Student: The target is an ImmA/IrrE family metallo-endopeptidase from Hyphomicrobiales.

Target sequence: MVKFIPSEAIDKIALAHRRALGFRDDQMIDGMTLITKLKKRYPEFNYLRVQNGSLKDADAQWDDRKKLITITEATFAGINRENPRSLFAVVHEVGHALLGHKGILNRGPSSLVAASFSANLKRMEHQANSYAASFLMPDTQLLRTMTVEQIIKVYNVSREAARIRWSQFR

Starting minibinder: QRLLDADDLTDEELARILFDIFFDNFDSAFGWADRSVYAEIFDPSDPDFYEFARRFVREYREYAAQ

Predicted complex (target, then binder):
Amino acid sequence: MVKFIPSEAIDKIALAHRRALGFRDDQMIDGMTLITKLKKRYPEFNYLRVQNGSLKDADAQWDDRKKLITITEATFAGINRENPRSLFAVVHEVGHALLGHKGILNRGPSSLVAASFSANLKRMEHQANSYAASFLMPDTQLLRTMTVEQIIKVYNVSREAARIRWSQFR
Amino acid sequence: QRLLDADDLTDEELARILFDIFFDNFDSAFGWADRSVYAEIFDPSDPDFYEFARRFVREYREYAAQ
């Protein structure tokens, strides 16, 4: 159900995808550029904008059956303003797609089944978060020499995200 | 039953085992033919490649033994 993907492998996978999409190791990720490059590389991939509230509390959602990232109007506007939270939300869903996470998002809960699926869902969410951090702040020798302030400036990520990433290399 | 000790594997054995594990376990929503990912992970010219491969194989074998 949940794939064996250690965090070091996620770092390498995300860096490989970043480079295959044509991003430089020191390049800030622009969200619409990312979506355009994904559509070019993966012809089945698409995105759809929906009204705020349509995804309940989520900013974005990956639908594996449709190969579709659905984003709220607020998230779309945030991407266009280079908002780090909005970009991270989109790359998190890209992580579900490119790590091959399947099918649990359409299930209704029951008490015992929900507890088991909740643990598996938690693992997939952790992998998708790790992927997003690794994609936005790639594990390169360049990044490993940066301070938190340099990471924020080069990659346009939140201070919290930069601090967490920086601490992983210490 | 003892877990296999990755420290006893040769560099060639590690590279082959890593490739097999990656090929069997990696797919995306768009399939498994993402050659750039292979080149980044499976890069014996990287001075850290065999140490990475040994850690990966050890963790996989522990996971698979559960």

Tutor: All structures and binding outcomes here are computed predictions, not measurements.

Student: How does the S28G, W32F, E59G mutant stack up against the starting design?

Tutor: It is predicted to come out ahead and becomes the working design. Ser28 rested on target Leu98 and Glu59 on target Phe4, which the glycines only graze. Neither ring at position 32 makes steady contact. Binder Phe26 gains target Leu99, but the contacts hardly explain the improvement.

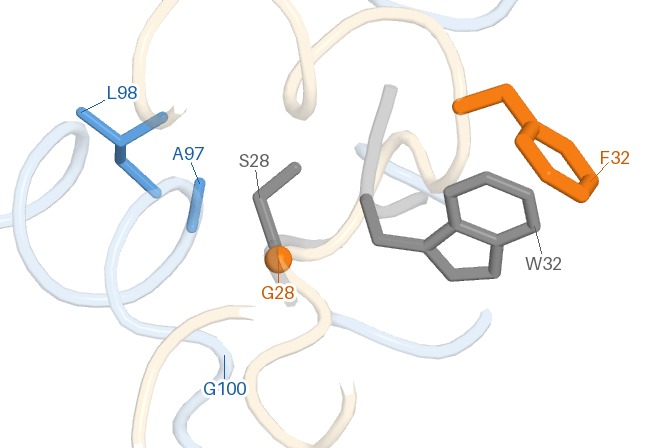
S28G and W32F near target Ala97, Leu98 and Gly100, with old side chains gray, new ones orange and target residues blue. Throughout, dashed lines are the polar contacts of just the one model drawn; only those that persist from model to model count as bonds in the text.

Student: Do G31P and F56Y loosen the binder's hold?

Tutor: No, the predicted hold is firmer, so both carry forward. Pro31 meets target Leu98, which glycine did not, and may stiffen the loop. Tyr56, in the third helix, keeps phenylalanine's contacts with target Phe4, Pro6 and Ala9. Binder Phe32 gains target His17, while binder Ala29 leaves target Trp62 and Ala97.

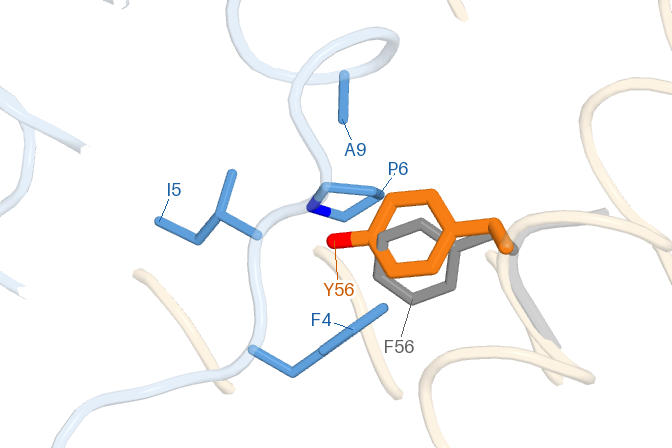
F56Y beside target Phe4, Ile5, Pro6 and Ala9.

Student: Is the N25A, V37L, F49V mutant a stronger or weaker binder than the working design?

Tutor: Far weaker, by prediction. Ala25, in the first helix, loses asparagine's hydrogen bond to the target Phe4 backbone, though its own backbone bonds to target Lys3. In the second helix, Leu37 keeps target Ala16 but loses Ala20, and neighboring Tyr38 releases target His17. Position 49 makes no steady contact either way.

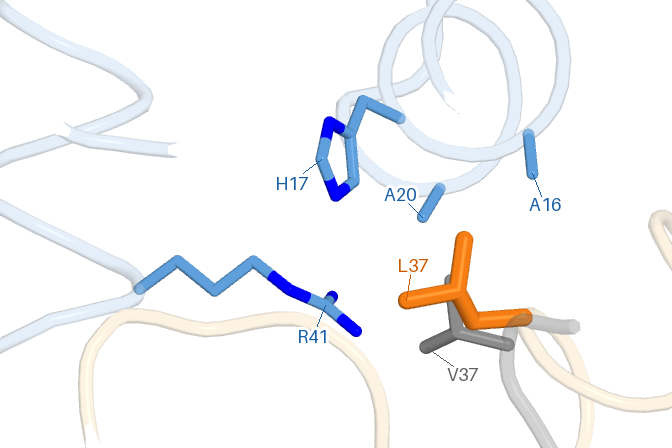
V37L with target Ala16, His17, Ala20 and Arg41.

Student: Is binding lower or higher after F26L and V37L?

Tutor: Predicted binding is lower. Phe26 lay against target Ile13, which the smaller leucine only brushes. Leu37 now keeps target Ala20 but loses Ala16, so perhaps it fits these alanines less well than compact valine.

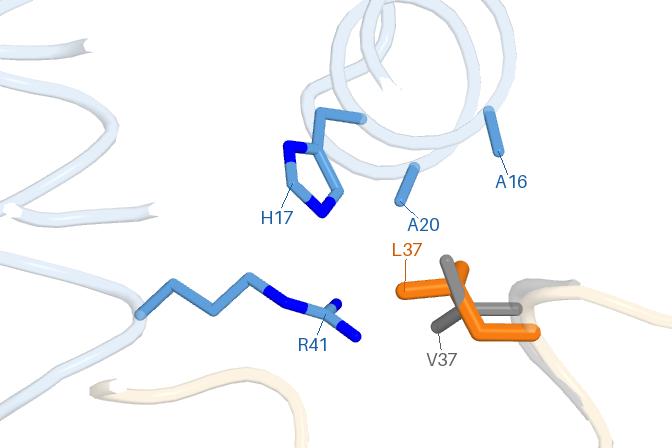
V37L facing target Ala16, His17, Ala20 and Arg41.

Student: Where does the N25G, P31Q mutant stand against the working design?

Tutor: Behind it in the predictions. Gly25 gives up target Lys3 and Phe4, and polar Gln31 gives up target Leu98. The binder shifts, and its Phe26 and Phe32 leave target Ile13 and His17, respectively. Both replacements add flexibility, which may unsettle this stretch.

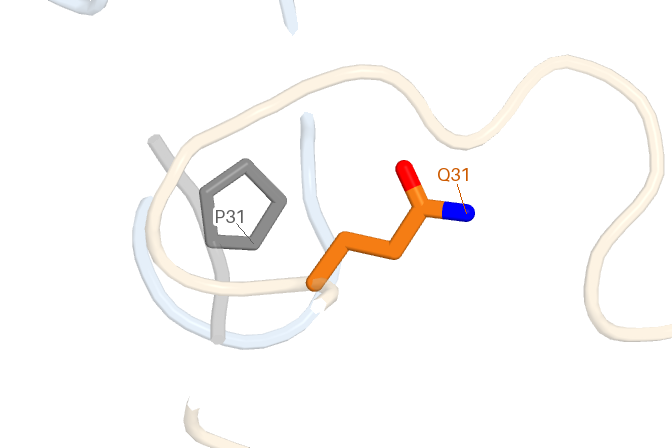
P31Q, with the old binder laid onto the new pose and no target residue near enough to draw.

Student: Do F30Y, P31A and Y38W reduce the hold?

Tutor: Yes, the modelled hold is reduced. Phe30 nestled among target Tyr42, Phe45, Trp62, Lys67 and Leu98. Tyrosine keeps only Leu98, perhaps because its hydroxyl suits that largely aromatic pocket poorly. Ala31 loses target Leu98, and Trp38 trades a hydrogen bond with target His17 for contact with Ile13.

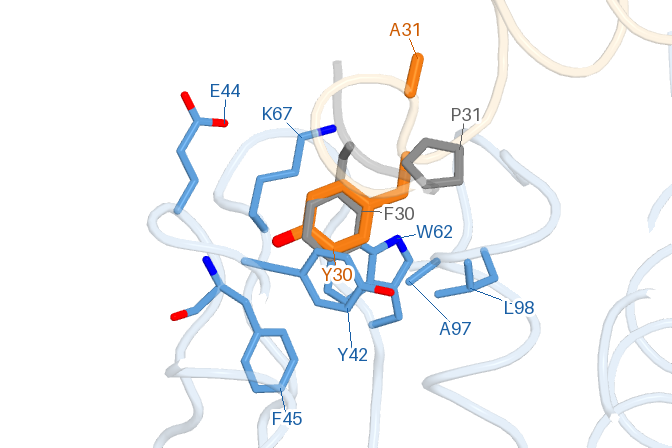
F30Y and P31A with target Tyr42, Glu44, Phe45, Trp62, Lys67, Ala97 and Leu98.

Student: Which describes the F22Y, I41V mutant, stronger or weaker?

Tutor: Weaker, as computed. Tyr22 still touches target Ile13, and Val41 still touches target Lys12 and Ile13. However, binder Phe32 loses target His17, and binder Val37 moves from target Ala20 to His17. The added hydroxyl or the shorter side chain may subtly alter the fit.

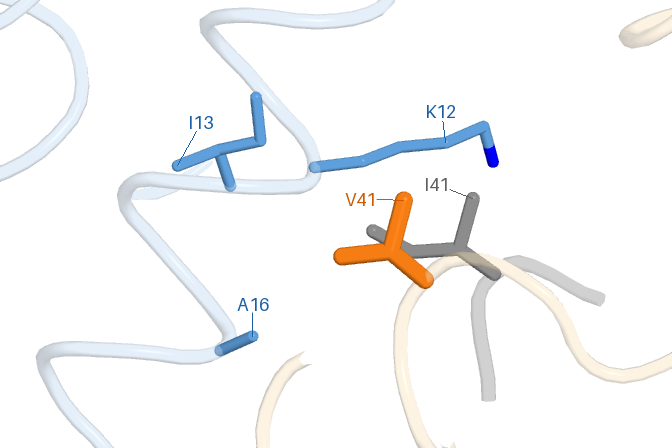
I41V beside target Lys12, Ile13 and Ala16.

Student: Does binding fall or rise with F32E and Y56E?

Tutor: It is predicted to fall sharply. In the working design, Phe32 touches target His17, Ala20, Leu21, Arg41 and Leu98, and glutamate holds none of them. Glu56 keeps target Pro6, loses Phe4 and Ala9, and brings its negative charge near target Glu8. The pose shifts, and the salt bridge from binder Glu40 to target Arg19 breaks.

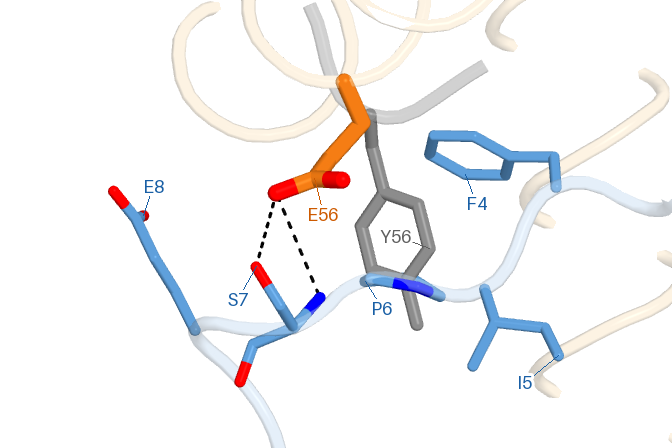
Y56E near target Phe4, Ile5, Pro6, Ser7 and Glu8, with the old binder laid onto the new pose.

Student: How does the F32L, Y56F mutant compare with the working design?

Tutor: It is modelled far behind. Leu32 retains only target Leu98, whereas Phe56 keeps all of tyrosine's partners. That suggests position 32 needs a broad ring and not just a hydrophobic group, although the replacements are not separated.

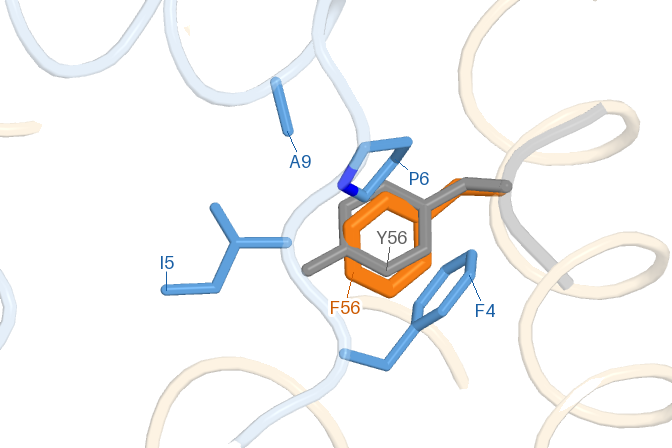
Y56F beside target Phe4, Ile5, Pro6 and Ala9.

Student: Do N25A and F26L weaken the hold?

Tutor: No, the expected hold is firmer, and this becomes the working design. Ala25 exchanges target Lys3 and Phe4 for nonpolar contact with Ile5. Leu26 keeps target Ile13 and adds Leu99. Each replacement appears earlier in a losing mutant with V37L, so either they work best together or their earlier companions mask the benefit.

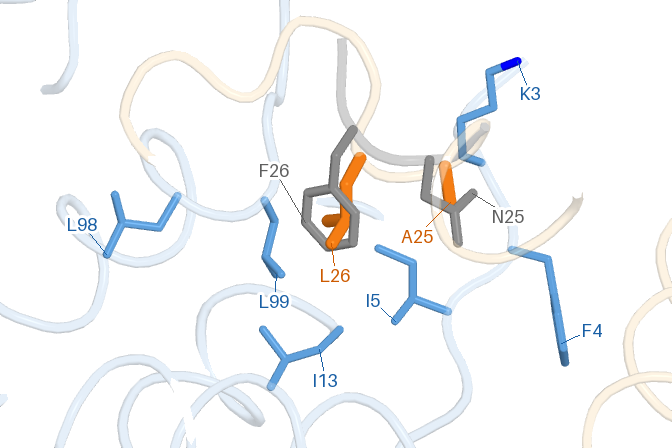
F26L and N25A with target Lys3, Phe4, Ile5, Ile13, Leu98 and Leu99.

Student: Is the D20E, Y63F mutant stronger or weaker?

Tutor: Neither; predicted binding is about equal, so the working design stays. Position 20 has no steady partner before or after. Phe63, in the third helix, loses target Met1 and the hydrogen bond to the Val2 backbone, but keeps Phe4 and gains Arg123. The hydroxyl seems dispensable here.

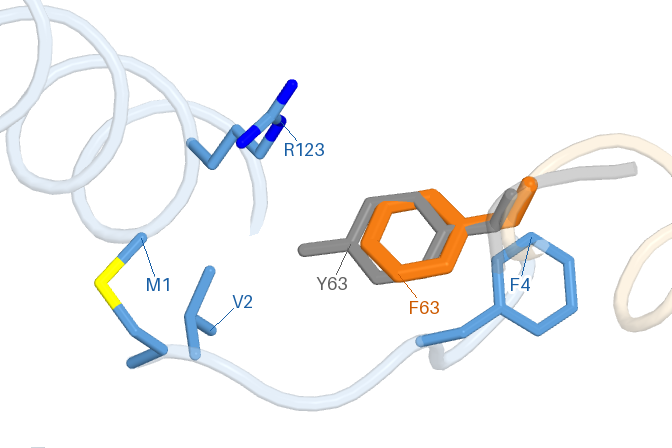
Y63F with target Met1, Val2, Phe4 and Arg123.

Student: Is binding lower or higher with V37L and Y63F?

Tutor: Lower, in the predictions. Leu37 leaves target Ala16 and Ala20 for His17. Phe63 makes the same exchange as in the previous, roughly neutral mutant, so the bulkier leucine is the likelier cause.

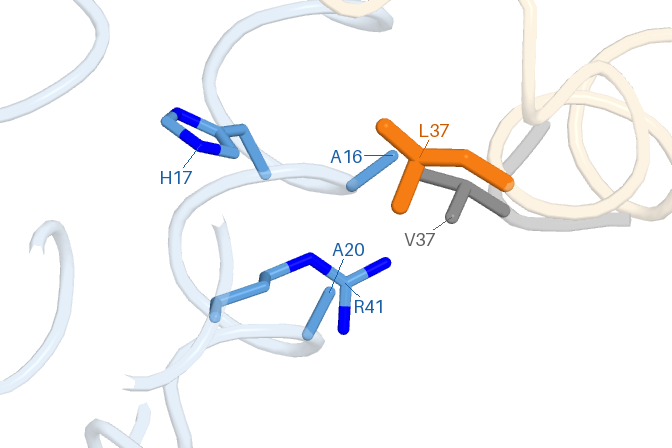
V37L near target Ala16, His17, Ala20 and Arg41.

Student: How does the F30A, V37L, I41V mutant measure up?

Tutor: It is predicted to trail the working design. Ala30 vacates the target's aromatic pocket, and binder Pro31 loses target Leu98. Leu37 only skims the alanines that valine covered. Val41 swaps target Ile13 for Leu15 and Ala16 and gains a backbone hydrogen bond to Lys12, apparently too little compensation.

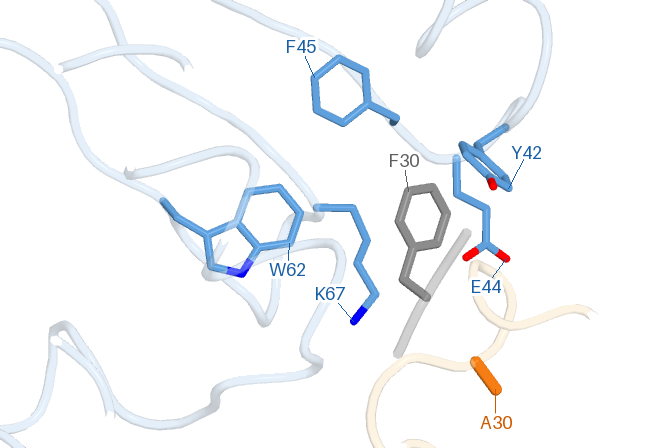
F30A with target Tyr42, Glu44, Phe45, Trp62 and Lys67.

Student: Do F30A, P31M and F32S lessen the hold?

Tutor: Yes, the computed hold drops greatly. Small Ala30 and Ser32 merely brush the target where the rings were seated. Met31 reaches further than proline, adding target Leu38, Phe45 and Ala97, but seemingly cannot replace them. Binder Asp24, Ala25 and Leu26 also lose target Lys3, Ile5 and Ile13, respectively.

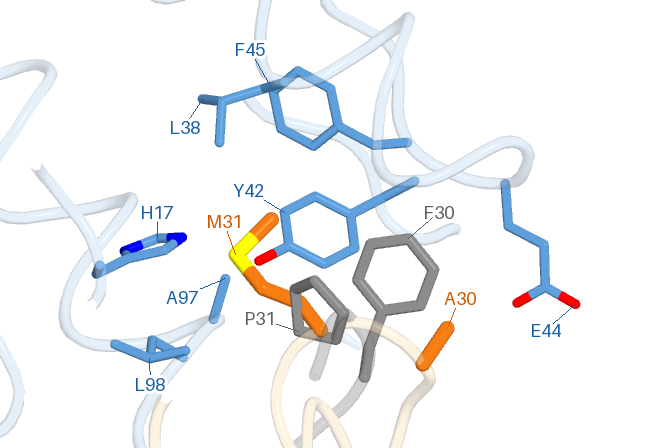
P31M and F30A with target His17, Leu38, Tyr42, Glu44, Phe45, Ala97 and Leu98.

Student: Would you call the Q1R, V37L, Y63F mutant stronger or weaker?

Tutor: Much weaker, by prediction. Phe63 keeps only target Phe4. Yet Leu37 retains both target alanines this time, and position 1 has no steady contact as glutamine or arginine. The contacts do not explain so large a drop.

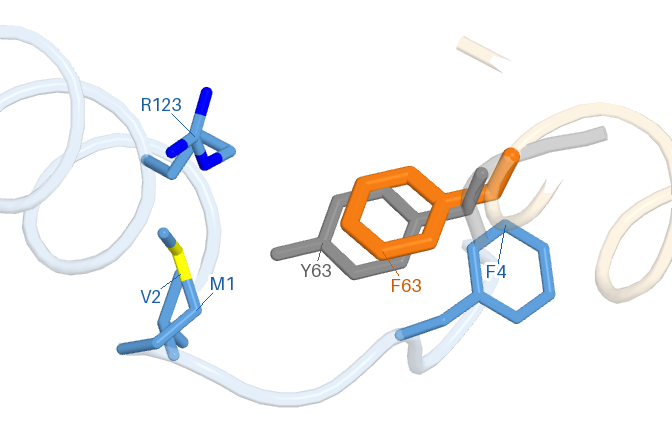
Y63F near target Met1, Val2, Phe4 and Arg123.

Student: Does binding go down or up after A25R, Y56H and Y63N?

Tutor: Predicted binding goes far down, and no reliable arrangement of the complex emerges, so the new contacts are unknown. Ala25 touched target Ile5, and both tyrosines lay against target Phe4. Charged or more polar side chains plausibly suit that nonpolar stretch poorly.

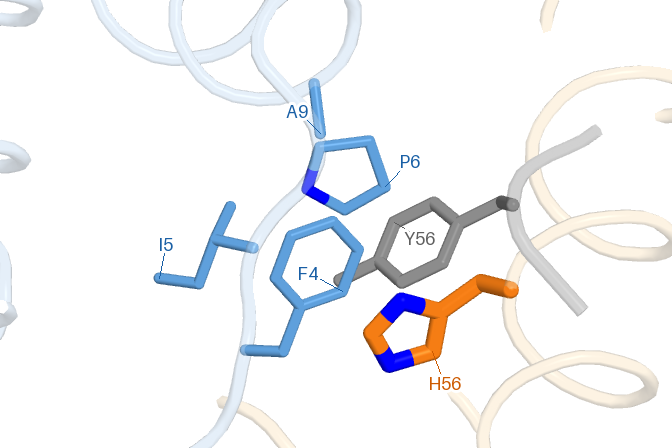
Y56H with target Phe4, Ile5, Pro6 and Ala9.

Student: Which design is best overall?

Tutor: The one carrying N25A, F26L, S28G, G31P, W32F, F56Y and E59G. It is predicted to bind far better than the start, with a confidently modelled interface.

Final sequence: QRLLDADDLTDEELARILFDIFFDALDGAFPFADRSVYAEIFDPSDPDFYEFARRYVRGYREYAAQ

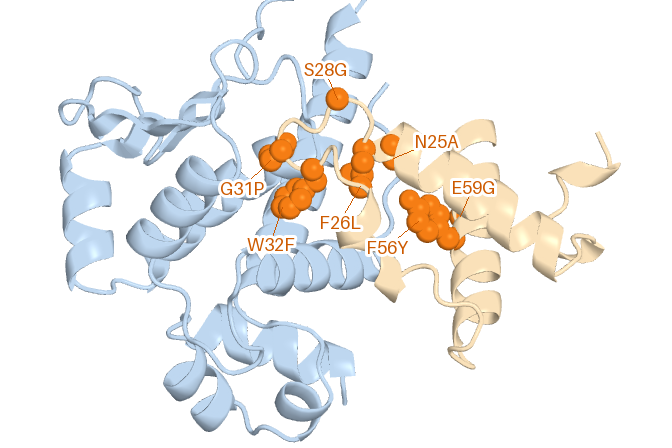
The final complex, with the target pale blue, the binder pale orange and side chains that differ from the start as orange spheres.

Student: What does this target want from a binder?

Tutor: The predictions favor a loop of Phe30, Pro31 and Phe32, with the first ring among target Tyr42, Phe45 and Trp62 and the rest covering target Leu98 and His17. They favor nonpolar Ala25 and Leu26 together against target Ile5, Ile13 and Leu99, compact Val37 over target Ala16 and Ala20, and Ile41 against target Lys12 and Ile13. Aromatic rings at 56, 60 and 63 cover target Phe4. Binder Tyr38 hydrogen-bonds to target His17, while binder Asp24, Glu40 and Arg55 pair with target Lys3, Arg19 and Glu8, though these salt bridges are not tested directly.

The predictions disfavor mutants that shrink the loop's rings or make them polar, replace Pro31, put leucine at 37, or bring negative charge near target Glu8. Because replacements always come in groups, each single-position preference remains an inference.